# Substitutions in a minibinder against a bacterial dinitrogenase iron-molybdenum cofactor biosynthesis domain-containing protein

Target sequence: MRLAIARTGNEAAQHFGHCDNFVIFDIEDNKVINQSVLQNPGHAPGVLPPFLHQQGVHVVIAGGMGQRARDLFAENNIQTITGLTGTMDQIVSAYLSNTLQATNETCAHEGHEHEHDCQHDHN

Starting binder, 64 residues: SREYERFLRAAKEFTDEQIEFLLMLFMKELKDGDFSEEERRFIIFRIKRIIEALKRRERERRSQ

In silico complex, binder last:
């Protein structure tokens, strides 16, 4: 899966659209396997969500975003997480810890393990 | 203008496919979006910069 964090300096941007860039983390088996930077093409409300979708982004993290942006991300099947602050390492570590905890609860609740972790159909 | 200078530098890092997709997205936003006249001018300016970046990449490919 692919995680994008909106960055200004080395910290989460206060608004996803006014960031310097996005740091892209490729995550497999709850580990970061690749890290890259995607330049911010410029903020217009209808541009970033479909652009990030085309880049294969599944989750976007920023300090904040407006409701229209949240709706557009949802229309593009991108989960949004807001209200997080800190460095890229702090945020990605917190994300991985929370994802691992959620996965364990799901398996314990259902009583079996599926290798379908790439399709959490939360629709 | 600082944001526009940053965009010009960033455009060199996008692939041709990314740039072409961004052009389509900004043009669609210009057509379908509810913007002030000032906001429209910024979107138009970005479209022009994207077109210039595409033309520059085409010239560079022909020179190789």

The site on the target comprised a strand (L38, Q39), a loop (N40 to G46) and a helical face (V47, P50, F51, Q54, Q55), flanked by D20 and R68. The binder met it with three helices and their connecting loops. All structures and outcomes below were computed, and none was tested experimentally. Each candidate was built from, and compared with, the best design so far, termed the incumbent.

## Q18->F + F21->M + L25->W

In this binder, Q18->F + F21->M + L25->W was predicted to reduce binding sharply. All three helix 2 residues had touched target F51, with Q18 also hydrogen bonding to target Q55. The candidate had no reliable pose, perhaps because it lost that bond or crowded the helical face.

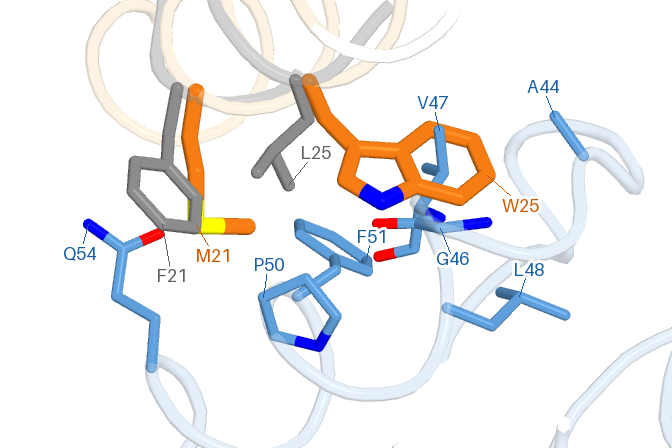
L25->W and F21->M laid onto the earlier pose near target V47, P50, F51 and Q54, with old side chains gray, new ones orange and target residues blue. Only one of the repeated predictions is pictured each time, with dashes for its possible hydrogen bonds; the description keeps to bonds found in a majority of the models.

## L22->Y + E29->Y

Introducing L22->Y + E29->Y gave much looser predicted binding. On helix 2, L22 had rested against target P41 and F51, while E29 had bonded to the target G46 backbone and paired with target R68. Tyrosines added bulk and removed the charge, and no dependable placement emerged.

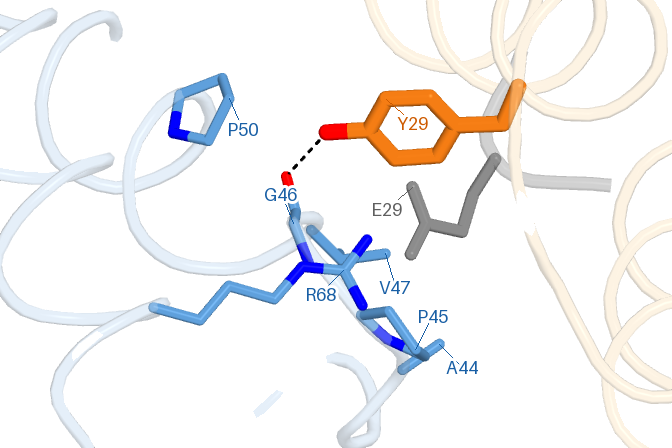
E29->Y near target G46, V47 and R68.

## F14->Y + L25->F

With F14->Y + L25->F, binding was expected to stay about level with the incumbent. In the binder's first loop, Y14 kept the contacts with target L38, Q39, P41 and F51, and its hydroxyl allowed a hydrogen bond to the Q39 backbone. F25 retained target V47 and P50 but traded F51 for G46, and binder E29 lost its backbone bond. Gains and losses may have cancelled, and the incumbent stayed.

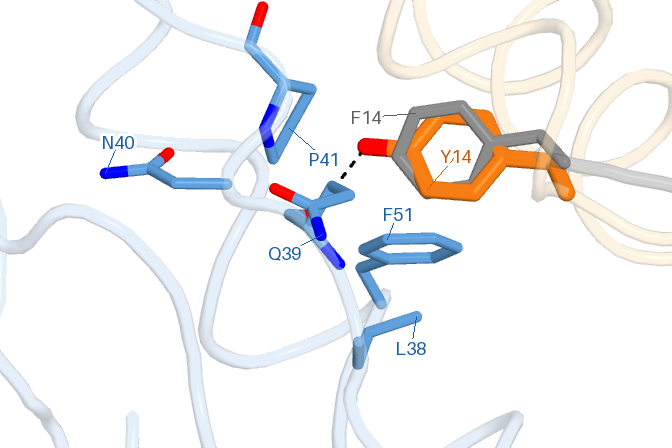
F14->Y near target L38, Q39, P41 and F51.

## F7->E + F14->A

The model suggested that F7->E + F14->A severely hindered recognition of the target. F7, on helix 1, had only grazed target P41, whereas F14 had spanned the strand, loop and helix. Losing that central ring was the likelier reason that the binder could not be placed with confidence.

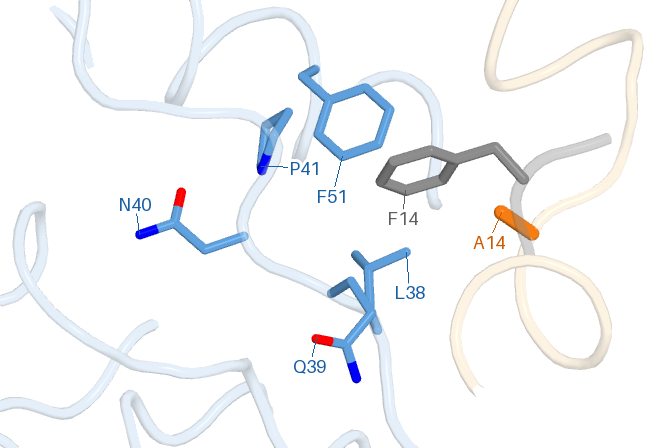
F14->A near target L38, Q39, P41 and F51.

## R6->M + E13->L + L25->M

R6->M + E13->L + L25->M was predicted to reduce binding. On helix 1, R6 had lain at the edge of target D20, and E13 had hydrogen bonded to target Q39. Both became nonpolar, while a more flexible chain replaced L25 against target V47, P50 and F51. The pose became uncertain, and the effects could not be separated.

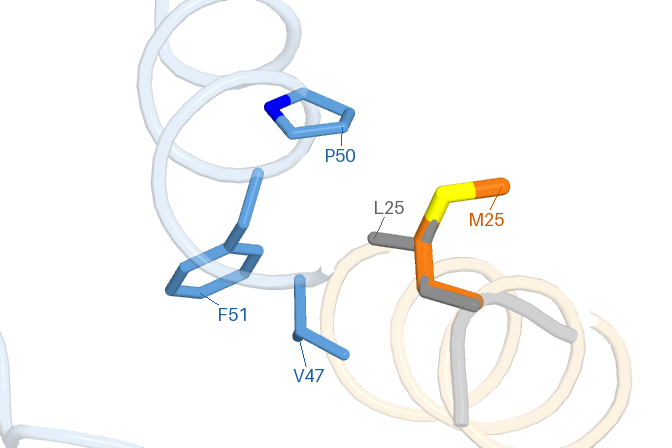
L25->M near target V47, P50 and F51.

## F14->I + L25->Y

When F14->I + L25->Y was introduced, modelled binding became far looser, with no trustworthy pose. Isoleucine probably could not cover the surface of the ring at binder position 14, and Y25 would have brought a hydroxyl toward the nonpolar patch around target V47.

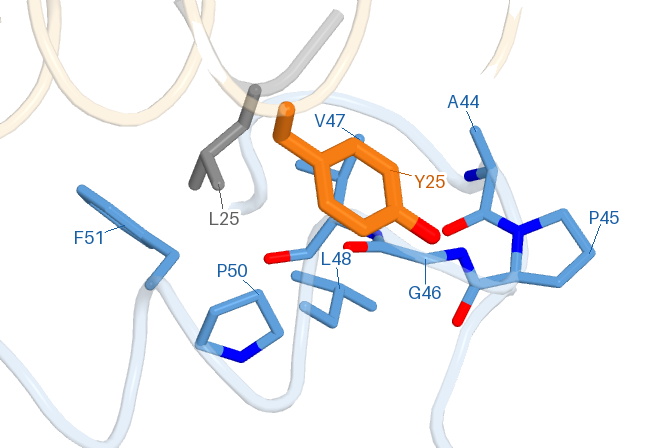
L25->Y laid onto the earlier pose near target V47, P50 and F51.

## L22->N + L25->D

For L22->N + L25->D, binding was expected to fall far below that of the incumbent. The two leucines had covered target P41, V47, P50 and F51. Burying an amide and a carboxylate there would cost hydration with little return, which may explain why no convincing complex formed.

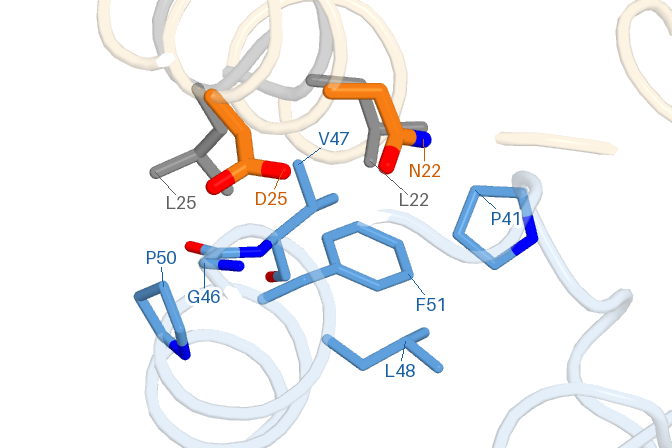
L25->D and L22->N laid onto the earlier pose near target P41, V47, P50 and F51.

## R2->E + F14->Y + D32->R

According to the model, R2->E + F14->Y + D32->R enhanced recognition. Y14 again added a hydrogen bond to the target Q39 backbone, this time with L25 intact. E2 made no stable contact, and R32, on helix 2, sat near the like charge of target R68. Binder F26 gained target P41, while binder F35 left target P45. The tyrosine was the most plausible contributor, although it was not tested alone. This candidate became the incumbent.

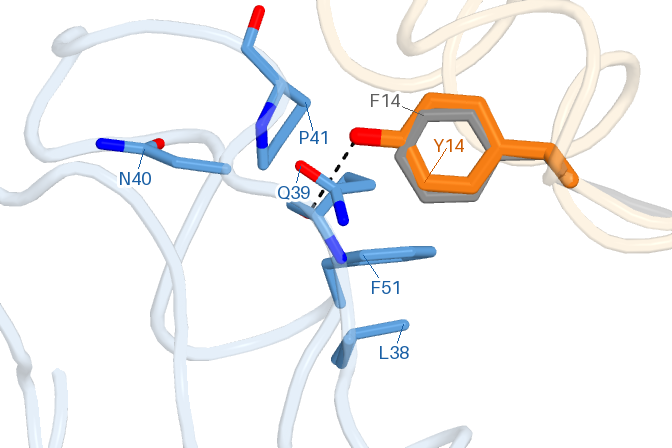
F14->Y beside target L38, Q39, P41 and F51.

## E13->Y + F26->Y + R46->Q

Predicted binding was reduced by E13->Y + F26->Y + R46->Q. Y13 lost the hydrogen bond to target Q39 and hardly reached it. Y26, on helix 2, bonded to the target G42 backbone but gave up P41. On helix 3, Q46 preserved the arginine's bond to the target P41 backbone. The lost contacts apparently outweighed the new ones.

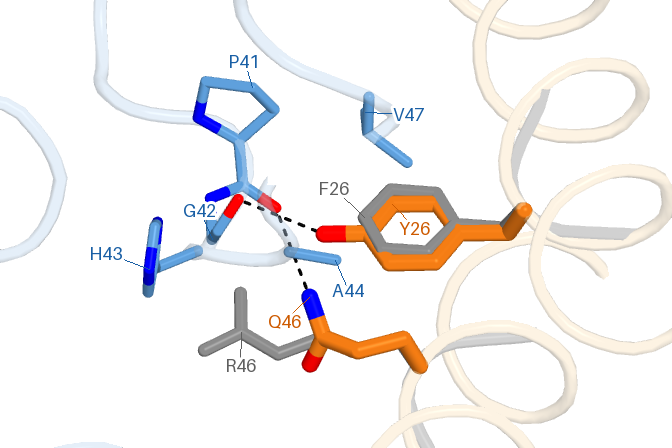
F26->Y and R46->Q near target P41, G42, A44 and V47, with the old binder laid onto the new pose.

## Q18->W + R46->Q

Introducing Q18->W + R46->Q led to much looser computed binding and an unresolved pose. Since binder Q46 had been compatible with docking in the preceding candidate, suspicion fell on W18. It replaced a glutamine that had fitted against target F51 and bonded to target Q55.

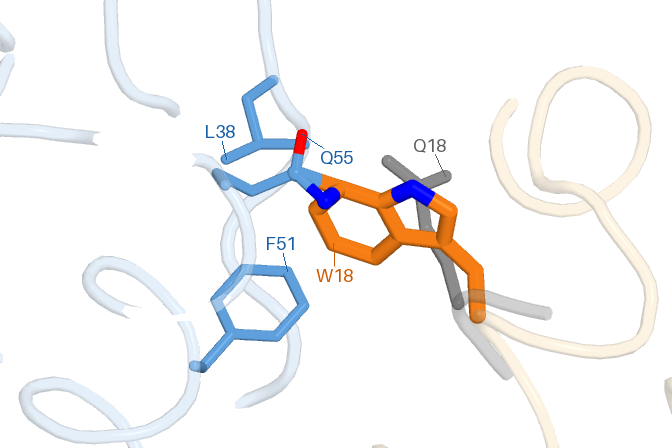
Q18->W near target L38, F51 and Q55.

## F7->V + R46->A

With F7->V + R46->A, expected binding remained close to that of the incumbent, which was retained. V7 brushed target P41 as F7 had, and A46 lost the bond to that residue's backbone. Binder E3 and R6 formed new hydrogen bonds to the target, possibly compensating. Neither original side chain appeared essential.

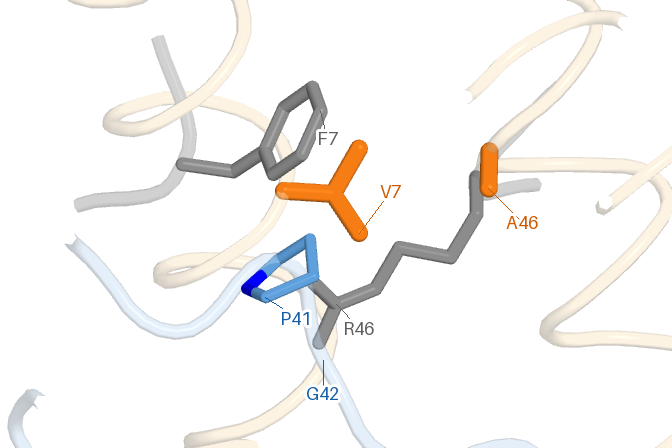
R46->A and F7->V near target P41 and G42.

## A10->M + L22->E

The model indicated that A10->M + L22->E strongly hindered recognition. The small A10, on helix 1, had sat against target Q39, where methionine may have lacked room. E22 would have put a charge against target P41 and F51. No reliable pose was available to confirm either explanation.

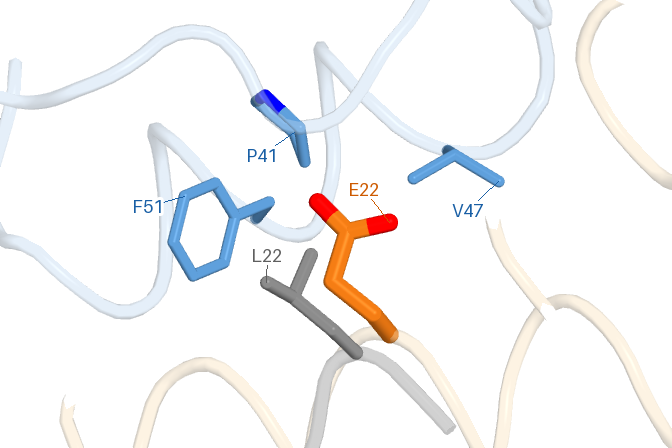
L22->E laid onto the earlier pose near target P41, V47 and F51.

## M27->R + F35->H

In this binder, M27->R + F35->H was predicted to boost binding. Neither position 27, on helix 2, nor position 35, in the following loop, held a steady contact with the target before or after. Both became more polar, but the contacts did not explain the gain. Both substitutions were carried forward.

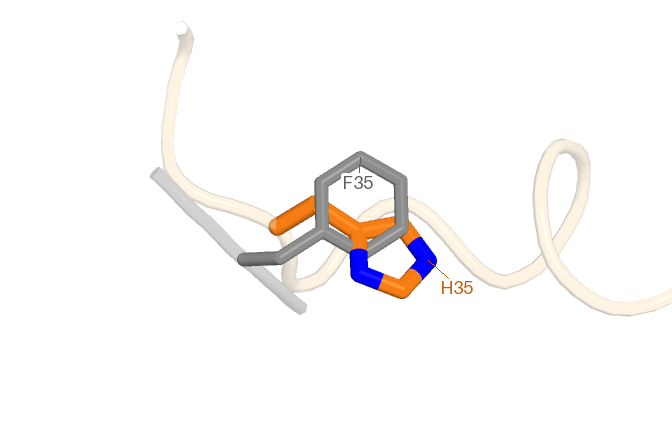
F35->H, with no target residue close enough to be drawn.

## A10->G + L22->N

Once A10->G + L22->N was introduced, modelled binding loosened greatly and the placement became unreliable. Glycine removed the methyl group facing target Q39 and may have destabilized helix 1. Asparagine again took away the nonpolar cover that binder L22 gave target P41 and F51.

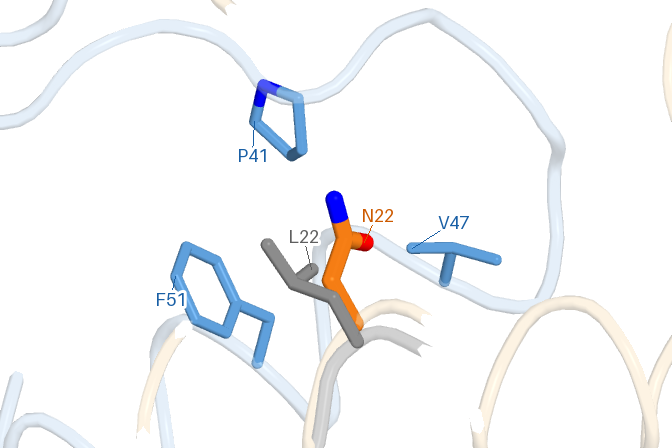
L22->N laid onto the earlier pose near target P41, V47 and F51.

## A10->N + E17->S + R46->K

For A10->N + E17->S + R46->K, binding was expected to decrease relative to the incumbent. N10 still lay against target Q39, S17 on helix 2 remained marginal to target Q54, and K46 kept the bond to the target P41 backbone. These largely unchanged contacts left the decline unexplained.

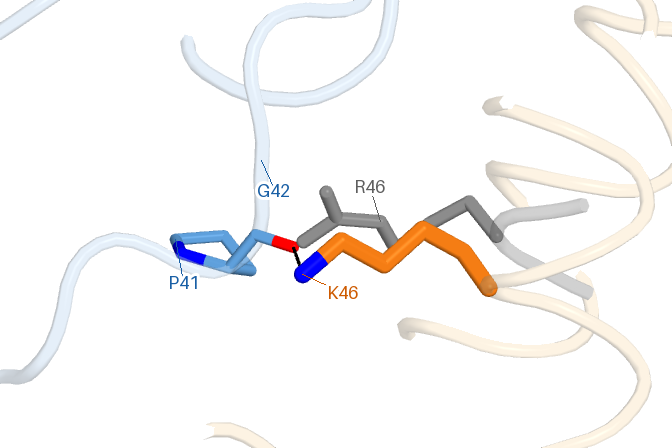
R46->K near target P41 and G42.

## L22->Q + D34->E

The model suggested that L22->Q + D34->E greatly hindered recognition, and it found no settled pose. D34, in the binder's second loop, had scarcely met target R68, and glutamate preserved its charge. The loss of L22 from target P41 and F51 was therefore the more probable cause.

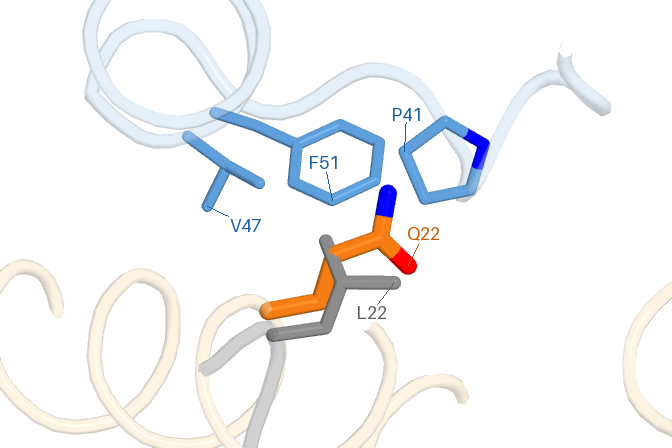
L22->Q laid onto the earlier pose near target P41, V47 and F51.

## R6->K + I19->L

R6->K + I19->L was predicted to boost binding substantially. K6 formed a salt bridge with target D20, where the incumbent's arginine had held no steady contact. Position 19, on helix 2, remained without a target contact. Binder R46 added bonds to the target G42 and H43 backbone, and binder E29 settled against target V47. The charge pair offered a reasonable explanation, though L19 may have helped by adjusting helix packing. This candidate became the incumbent.

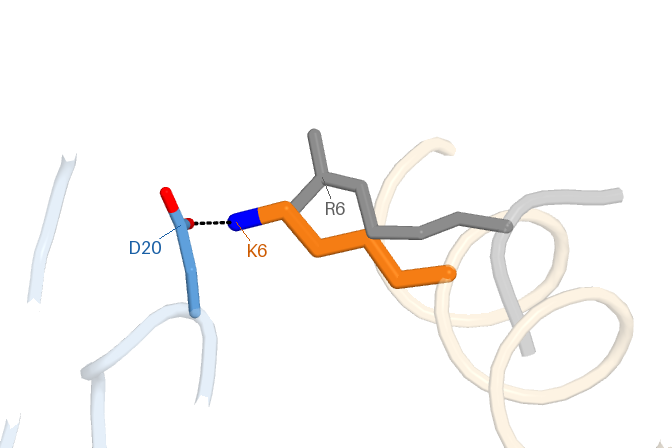
R6->K near target D20.

## E13->L + L30->I + S63->N

Introducing E13->L + L30->I + S63->N left predicted binding roughly steady. L13 lost the hydrogen bond to target Q39 but still lay against it, suggesting that close contact could suffice there. I30 on helix 2 and N63 on helix 3 had no lasting target contacts, like their predecessors. The incumbent was kept.

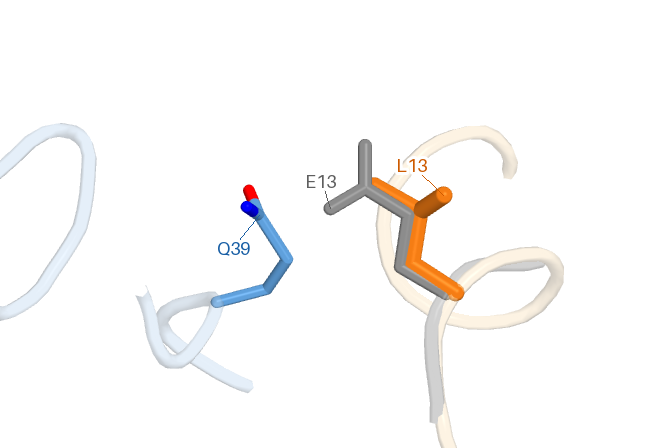
E13->L near target Q39.

## Final design

The best design carried R2->E + R6->K + F14->Y + I19->L + M27->R + D32->R + F35->H. It was predicted to bind far better than the starting binder, with a confidently modelled interface.

Final sequence: SEEYEKFLRAAKEYTDEQLEFLLMLFRKELKRGDHSEEERRFIIFRIKRIIEALKRRERERRSQ

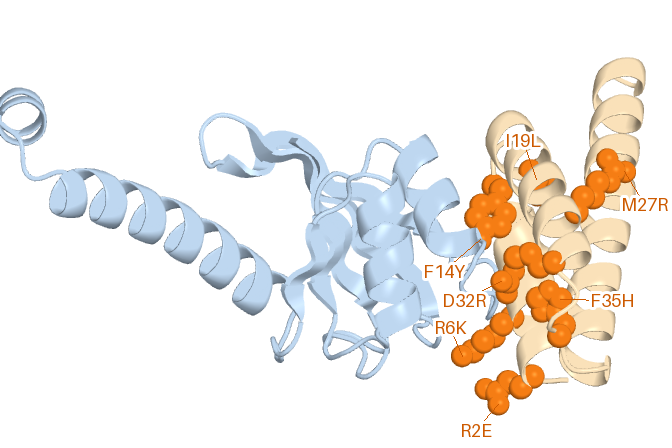
The final complex, with the target pale blue, the binder pale orange and side chains that differ from the start as orange spheres.

## What the predictions favored

The predictions favored a nonpolar core over target P41, V47, P50 and F51, supplied by binder F21, L22, L25 and F26. They also favored an aromatic ring at binder position 14, with tyrosine able to bond to the target Q39 backbone. Around this core, the preferred binder residues were K6 for target D20, a small A10 and either glutamate or leucine at 13 for target Q39, and Q18 for target Q55. Binder R46 engaged the target's loop backbone but appeared dispensable, and polar residues were accommodated at binder positions 27 and 35.

The predictions disfavored every tested replacement of binder L22 or A10, nonaromatic residues at 14, and aromatic residues at 18. At 25, phenylalanine was tolerated, whereas candidates with tryptophan, tyrosine, methionine or aspartate fared worse. Because substitutions were always combined, these preferences remained inferences.